Researcher: The target is a GNAT family N-acetyltransferase from Pseudomonadota.

Target sequence: MAAAAEQLTFARCDMGEVWHLLKAARTERVKTNPAETLDQLMARGEAFKVVLDGEIVGAYLLEVHGPEVWILLAGGKAPVDLAHYGLAMIESQAQEFDSIGFQTRRPGLIKKAKRAGFEVAAVVMRKRLR

Starting nanobody, numbered sequentially: QVQLQESGGGLVQAGGSLRLSCAASGNTSSINTMGWYRQAPGKEREFVAAITRDGYTKYADSVKGRFTISRDNAKNTVYLQMNSLKPEDTAVYYCASGLRSYWGQGTQVTVSS

A model of the two together, with the target as the first chain:
């Protein structure tokens, strides 16, 4: 477990290398941000890959907006805690900025993020009118 | 793949000025932040200044008011105007981009008293 975590590498990459992971991650984001297309998100952000044992196991998309870095999309699956290691890496990547942030509907990720020092900044309210 | 090439370093008297340049080439279309770091002998690399594509700037406290970062987005080039230089500014200056993903080889700045 510790050896597997030590073999994670994070690198900026071309969108095409991780397009399938970003597309999959977007299926959750449309539930809170229904007007955003994948093309719009990719134009706003910079893509990064997460590699384990030579395989891409995760990807994330970061948007730099003034003093803040936002995690627009993140996805992947591996036998290690990608959220834990990913958030730590992103914090290191953004250490010159005032804050990092992201949106989630997942209660488990909210708890994990709070343990890592994140605060709830806003709650999105939605009423369907159909 | 992004390559960064610094230029403009050299030897200067205390109180003098230098202008560093960093040109980015390769797959630069999605690069947002470009910036400068420096490393003096025996010390850790430290942040100097950064600028985003939209022009937001941030400076280390030690250089604020003396250094100015700017960029030419059409040329994918970032500049660091260093005024009122002090011997403490002596270091190898590195250009970085892609949220610390890409680094240049560095350019030496030496400020003599």
């Amino acid at each position: 477990m510790a050896a597997a975590a030590e073999q994670l590498t994070f690198a900026r990459c071309d969108m095409g290398e991780v397009w399938h992971l970003l597309k999959a991650a977007r299926t959750e984001r449309v539930k809170t941000n229904p007007a955003e297309t994948l093309d719009q998100l990719m134009a706003r952000g910079e893509a990064f890959k997460v590699v384990l044992d030579g395989e891409i196991v995760g990807a994330y998309l970061l948007e730099v907006h003034g003093p803040e870095v936002w995690i627009l999309l993140a996805g992947g699956k591996a036998p290690v805690d990608l959220a834990h290691y990913g958030l730590a890496m992103i914090e290191s990547q953004a250490q010159e900025f005032d804050s990092i942030g992201f949106q989630t509907r997942r209660p488990g990720l909210i708890k994990k993020a709070k343990r890592a020092g994140f605060e709830v900044a806003a709650v999105v309210m939605r009423k369907r009118l159909r | 793949q992004v390559q960064l090439q610094e230029s403009g370093g050299g030897l200067v008297q205390a109180g003098g000025s230098l202008r560093l340049s960093c040109a980015a080439s390769g797959n630069t279309s999605s690069i947002n932040t470009m910036g400068w770091y420096r490393q003096a002998p025996g010390k850790e690399r430290e942040f100097v200044a950064a600028i985003t594509r939209d022009g937001y700037t941030k400076y280390a406290d030690s250089v604020k008011g003396r250094f100015t970062i700017s960029r030419d987005n059409a040329k994918n080039t970032v500049y660091l105007q260093m005024n009122s230089l002090k011997p403490e500014d002596t270091a190898v200056y590195y250009c970085a981009s892609g949220l610390r993903s890409y680094w240049g080889q560095g350019t030496q700045v030496t400020v003599s008293s």

Modeller: All structures and binding changes here are computed predictions, not measurements.

Researcher: What do Y56Q in CDR2 and R100L in CDR3 do?

Modeller: Predicted binding is greatly reduced. In the parent sequence, Y56 rests against target loop residues G66 and P67, while R100 contacts target Q93 and Q95 and forms a salt bridge with E96. Leucine cannot pair with that acid, but the variant has no reliable placement, so its contacts are unknown.

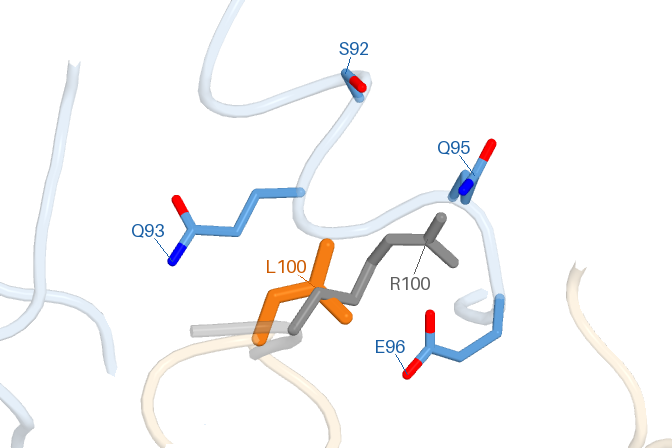
R100L near target S92, Q93, Q95 and E96, with the old side chain gray, the new orange and target residues blue. Each close-up shows one of several predicted models, with close polar atoms joined by dashes; the description keeps to bonds found in a majority of the models.

Researcher: And S30R in CDR1 with Y56S?

Modeller: The modelled interface deteriorates sharply, leaving no dependable pose. Binder S30 originally hydrogen-bonds to target R12. An arginine there might repel R12, while serine at 56 lacks the ring that covers the target loop.

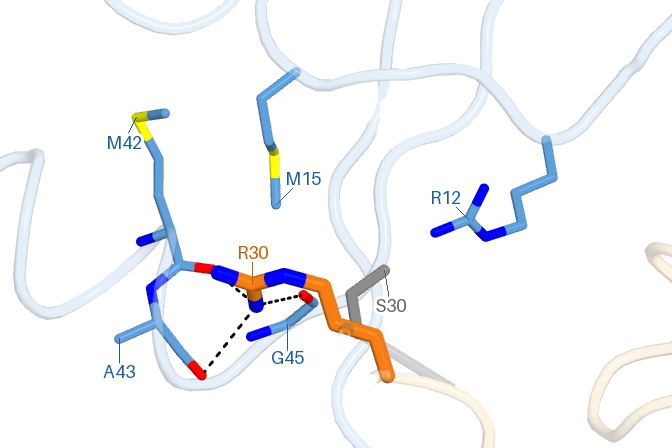
S30R beside target R12, M42 and G45.

Researcher: What about L99F and R100P, both in CDR3?

Modeller: The calculation strongly disfavors them. L99 normally sits among the target's hydrophobic F48, L62, V64 and F97. Phenylalanine keeps that character, whereas proline removes R100's charge and constrains the backbone. The new arrangement is uncertain, and this step cannot separate the effects.

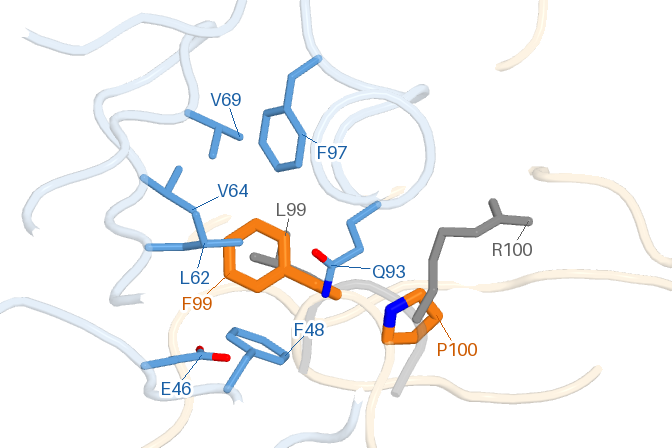
L99F and R100P with target F48, L62, V64 and Q93.

Researcher: Suppose R100L comes with S101T?

Modeller: Predicted binding falls steeply. Leucine forfeits the bridge to target E96, and threonine adds a branch where S101 touches target R12. No trustworthy pose shows which matters more.

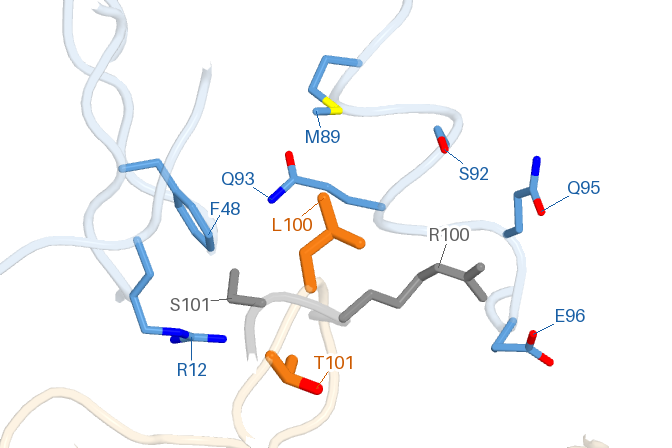
R100L and S101T with target R12, Q93 and E96.

Researcher: How do K58H in CDR2 and L99T fare?

Modeller: They are heavily disfavored, and the model cannot settle the complex. K58 lies against target E96 and forms a salt bridge with target D98. Mostly neutral histidine probably replaces it poorly, while threonine is small and polar for the hydrophobic patch.

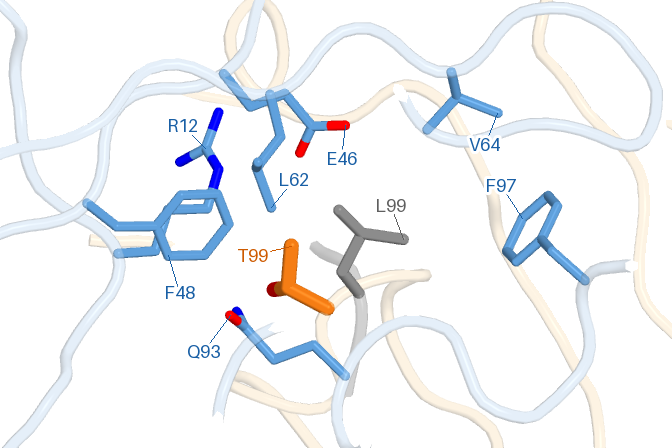
L99T, laid onto the parent's pose, among target F48, L62, V64 and F97.

Researcher: And N27D in CDR1 with K58N?

Modeller: Predicted binding is reduced. N27 only grazes target D14, and aspartate puts a like charge beside it. N58 hydrogen-bonds to the target's E96 backbone but loses the bridge to D98. Either charge change could be costly. Elsewhere, binder N32 gains packing against target E46, and Y102 loses its hydrogen bond to target R12.

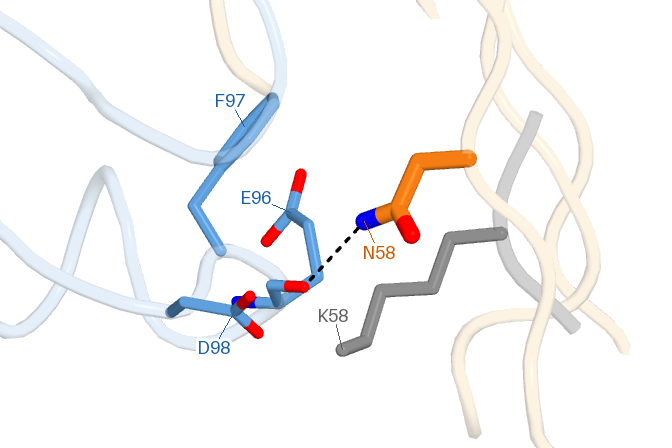
K58N beside target E96, F97 and D98.

Researcher: What happens with S30A and Y56P?

Modeller: The modelled interface deteriorates badly, with no clear docking arrangement. Alanine lacks the hydroxyl serine can offer target R12. Proline removes the aromatic surface against target G66 and P67 and may distort CDR2.

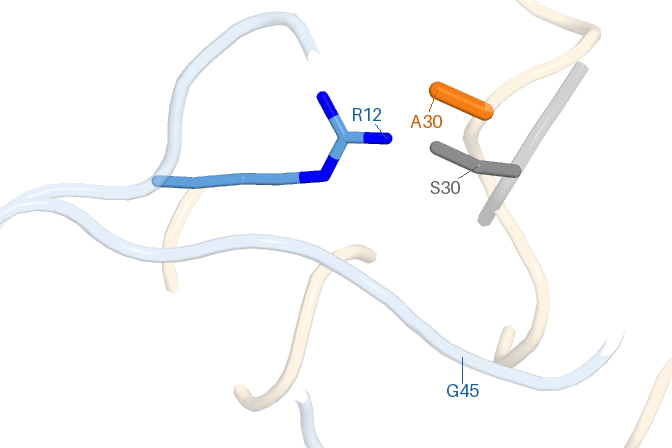
S30A near target R12 and G45.

Researcher: What about S30N with L99F?

Modeller: Predicted binding is greatly improved, and this becomes the parent sequence. Binder position 30 trades its hydrogen bond with target R12 for bonds to the M42 and G45 backbone. F99 retains target F48, L62 and V64, leaves F97, and reaches E46, V69 and Q93, suggesting the ring fills the patch better. Binder R100 exchanges its Q93 contact for a hydrogen bond to the target's S92 backbone. Neither substitution earns sole credit, though R100P now looks the likelier problem in the earlier L99F pairing.

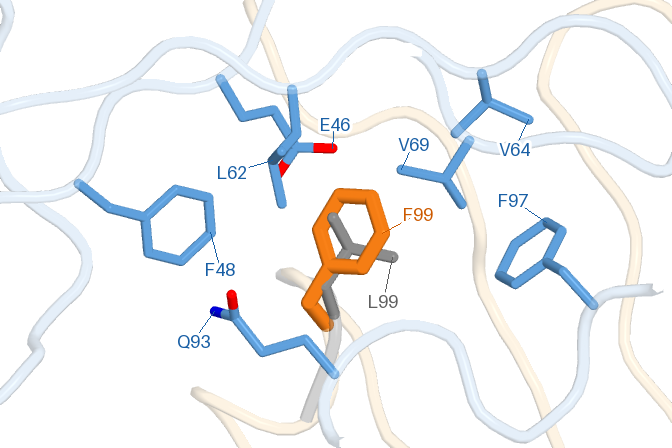
L99F among target F48, L62, V64, V69 and Q93.

Researcher: And F99A with Y102M in CDR3?

Modeller: That pair is strongly disfavored by the calculation. Alanine keeps only target F48 and Q93, probably leaving the patch underfilled. Methionine touches target R12 without tyrosine's hydrogen bond, and binder S101 loses its contact there. New hydrogen bonds from binder N27, S29 and N32 apparently cannot compensate.

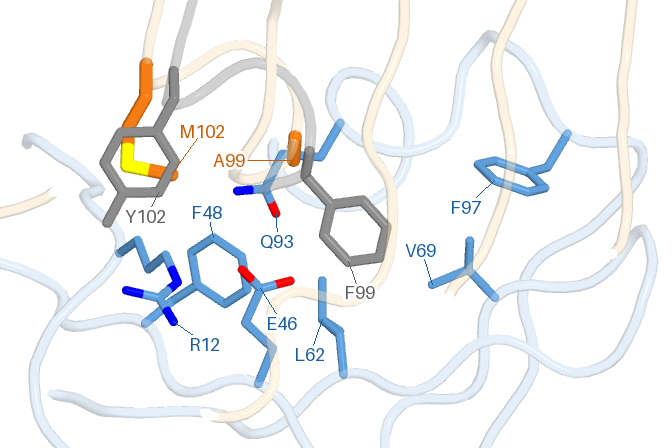
F99A and Y102M with target R12, F48, L62 and Q93.

Researcher: How about N30F and Y102W?

Modeller: The modelled interface deteriorates. F30 bonds to target R12 through its own backbone, but the bonds to target M42 and G45 disappear. W102 lies against R12 without hydrogen-bonding. Added aromatic bulk seems a poor exchange for those polar contacts.

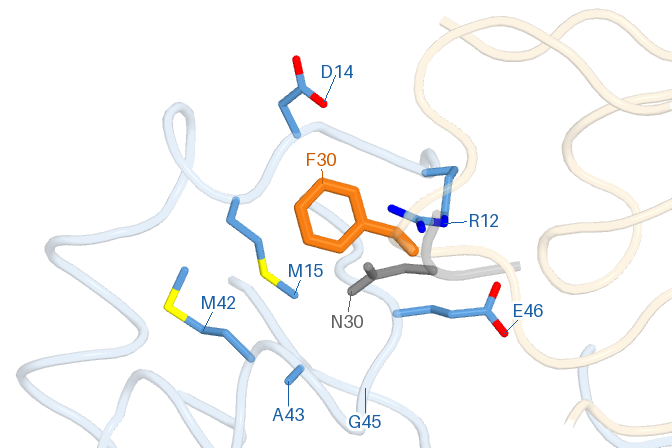
N30F near target R12, M42 and G45.

Researcher: What follows from Y56G and R100T?

Modeller: Predicted binding drops sharply, and the pose is unresolved. Glycine offers the target loop no side chain. Threonine is neutral and probably too short to reproduce arginine's contacts with target S92, Q95 and E96.

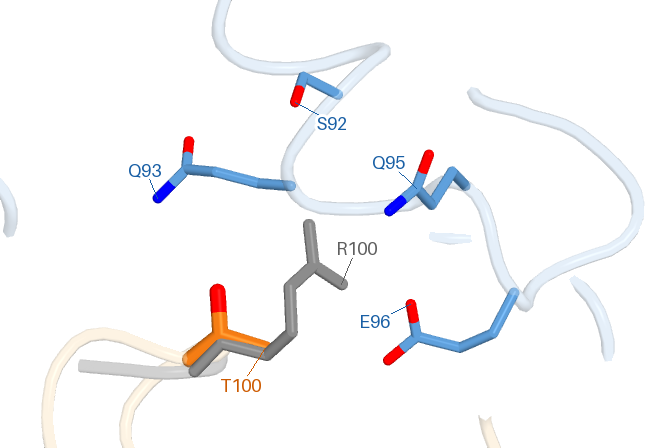
R100T beside target S92, Q95 and E96.

Researcher: And N32Y in CDR1 with S101D?

Modeller: The calculation disfavors them. Y32 keeps its backbone bond to target E46 but leaves V64 to lie along R44, G45 and E46, bonding to the A43 backbone. D101 adds a salt bridge with target R12. However, binder N30 swaps its M42 and G45 bonds for a backbone bond to R12, and binder T33 loses target F97. Those losses may outweigh the gains.

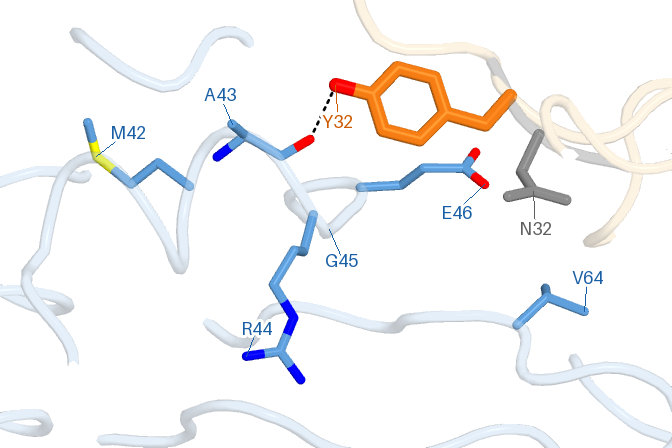
N32Y with target A43, R44, G45, E46 and V64.

Researcher: What do I31T in CDR1 and G98R in CDR3 do?

Modeller: Predicted binding is much reduced. Both original residues merely brush target R12 and E46, with G98 also near F48. Arginine may crowd that space, but without a credible pose this is conjecture.

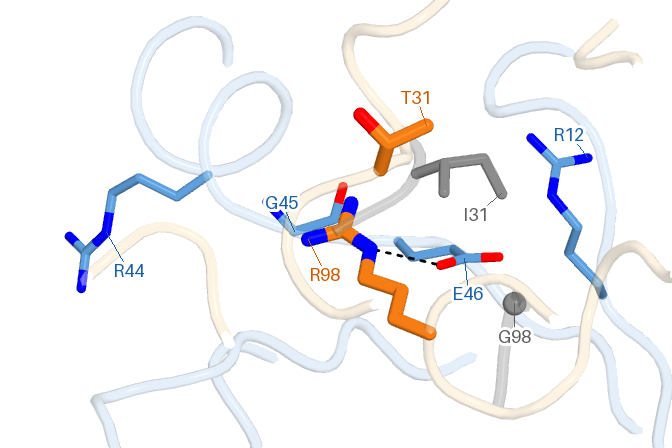
G98R and I31T near target R12, G45 and E46.

Researcher: And K58Y with G98D?

Modeller: The modelled interface deteriorates severely. Y58 bonds to the target's G66 backbone and touches P67 and F97, but gives up lysine's salt bridge. The binder's new aspartate pairs with target R12 while pressing against negatively charged E46. Binder N30 also loses its M42 and G45 bonds, and framework Y37 its packing against target E96, suggesting wider disruption.

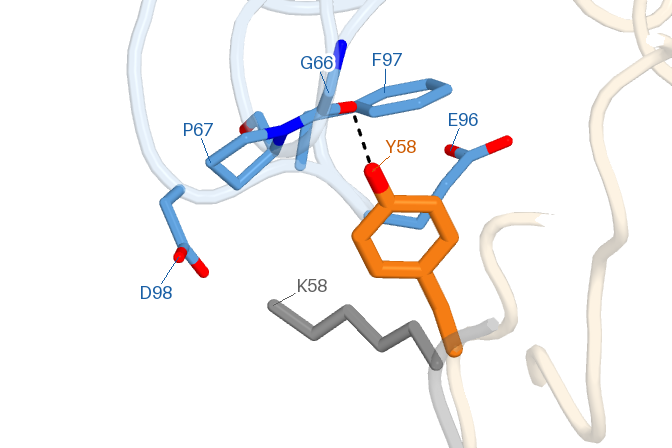
K58Y with target G66, P67, F97 and D98.

Researcher: How do N32Q and the CDR2 substitution G55E fare?

Modeller: Predicted binding is improved, so both enter the parent sequence. Q32 keeps asparagine's backbone bond to target E46 and contact with V64, adding hydrogen bonds to the R44 and V64 backbone and packing against L62 and E63. Binder position 55 makes no consistent contact before or after, so glutamine's longer reach is the likelier explanation, though it is not tested alone. Binder N27, T52 and R53 gain contacts with target R12, F97 and A43, respectively. Meanwhile, F99 leaves target E46, and target R12 loses S101's packing and Y102's hydrogen bond.

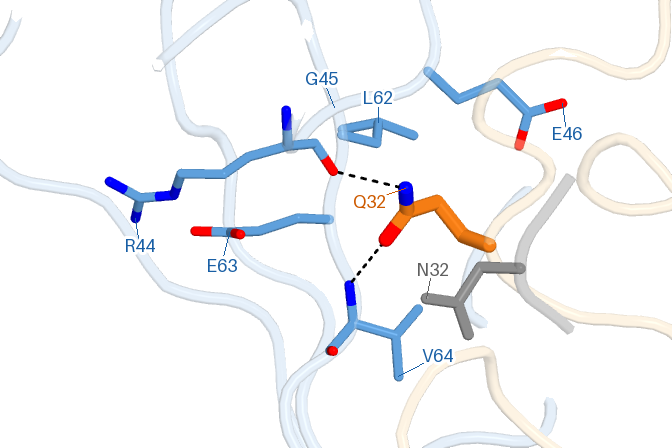
N32Q among target R44, E46, L62, E63 and V64.

Researcher: What about T52V and K58Q in CDR2?

Modeller: They are disfavored by the calculation. Valine touches target V64 and F97 as threonine does, but Q58 scarcely reaches target E96 and D98, making the lost salt bridge a plausible cause. Binder Q32, F99 and R100 gain packing, while R53 and R100 lose hydrogen bonds to the target's A43 and S92 backbone.

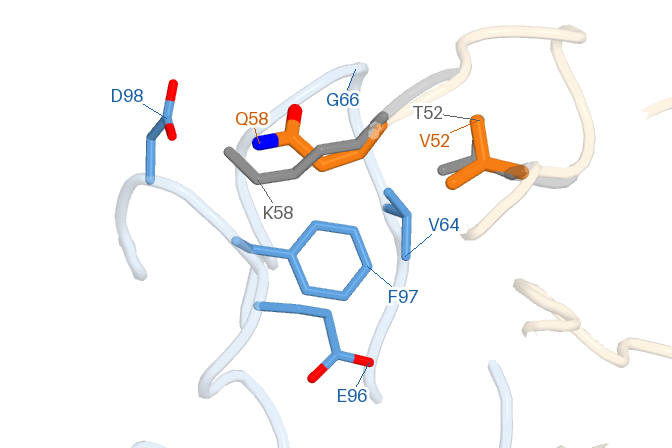
T52V and K58Q with target V64, E96, F97 and D98.

Researcher: Which design is best overall?

Modeller: The one carrying S30N, N32Q, G55E and L99F, whose predicted binding is greatly improved over the start.

Final sequence: QVQLQESGGGLVQAGGSLRLSCAASGNTSNIQTMGWYRQAPGKEREFVAAITRDEYTKYADSVKGRFTISRDNAKNTVYLQMNSLKPEDTAVYYCASGFRSYWGQGTQVTVSS

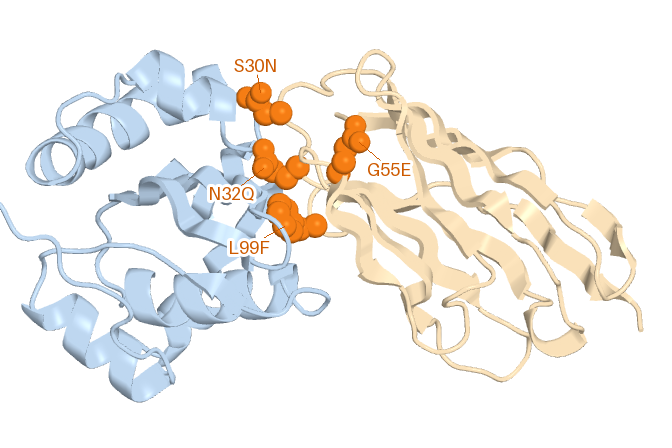
The final complex, with the target pale blue, the binder pale orange and substituted side chains as orange spheres.

Researcher: What does this target want from a binder?

Modeller: The predictions favor a large hydrophobic ring at binder position 99, against target F48, L62, V64 and V69, and amides at 30 and 32 that hydrogen-bond to the target backbone. They favor keeping positive K58 and R100 opposite target D98 and E96, and aromatic Y56 against target G66 and P67. Binder Y102 contacts target R12, and framework Y37 and F47, never varied, rest against target E96.

They disfavor designs that shrink binder positions 56 or 99, neutralize 58 or 100, put bulky rings at 30 or 32, or replace G98 with a charged residue. A new salt bridge to target R12 does not guarantee improvement. Because the substitutions all come in pairs, each positional preference remains an inference.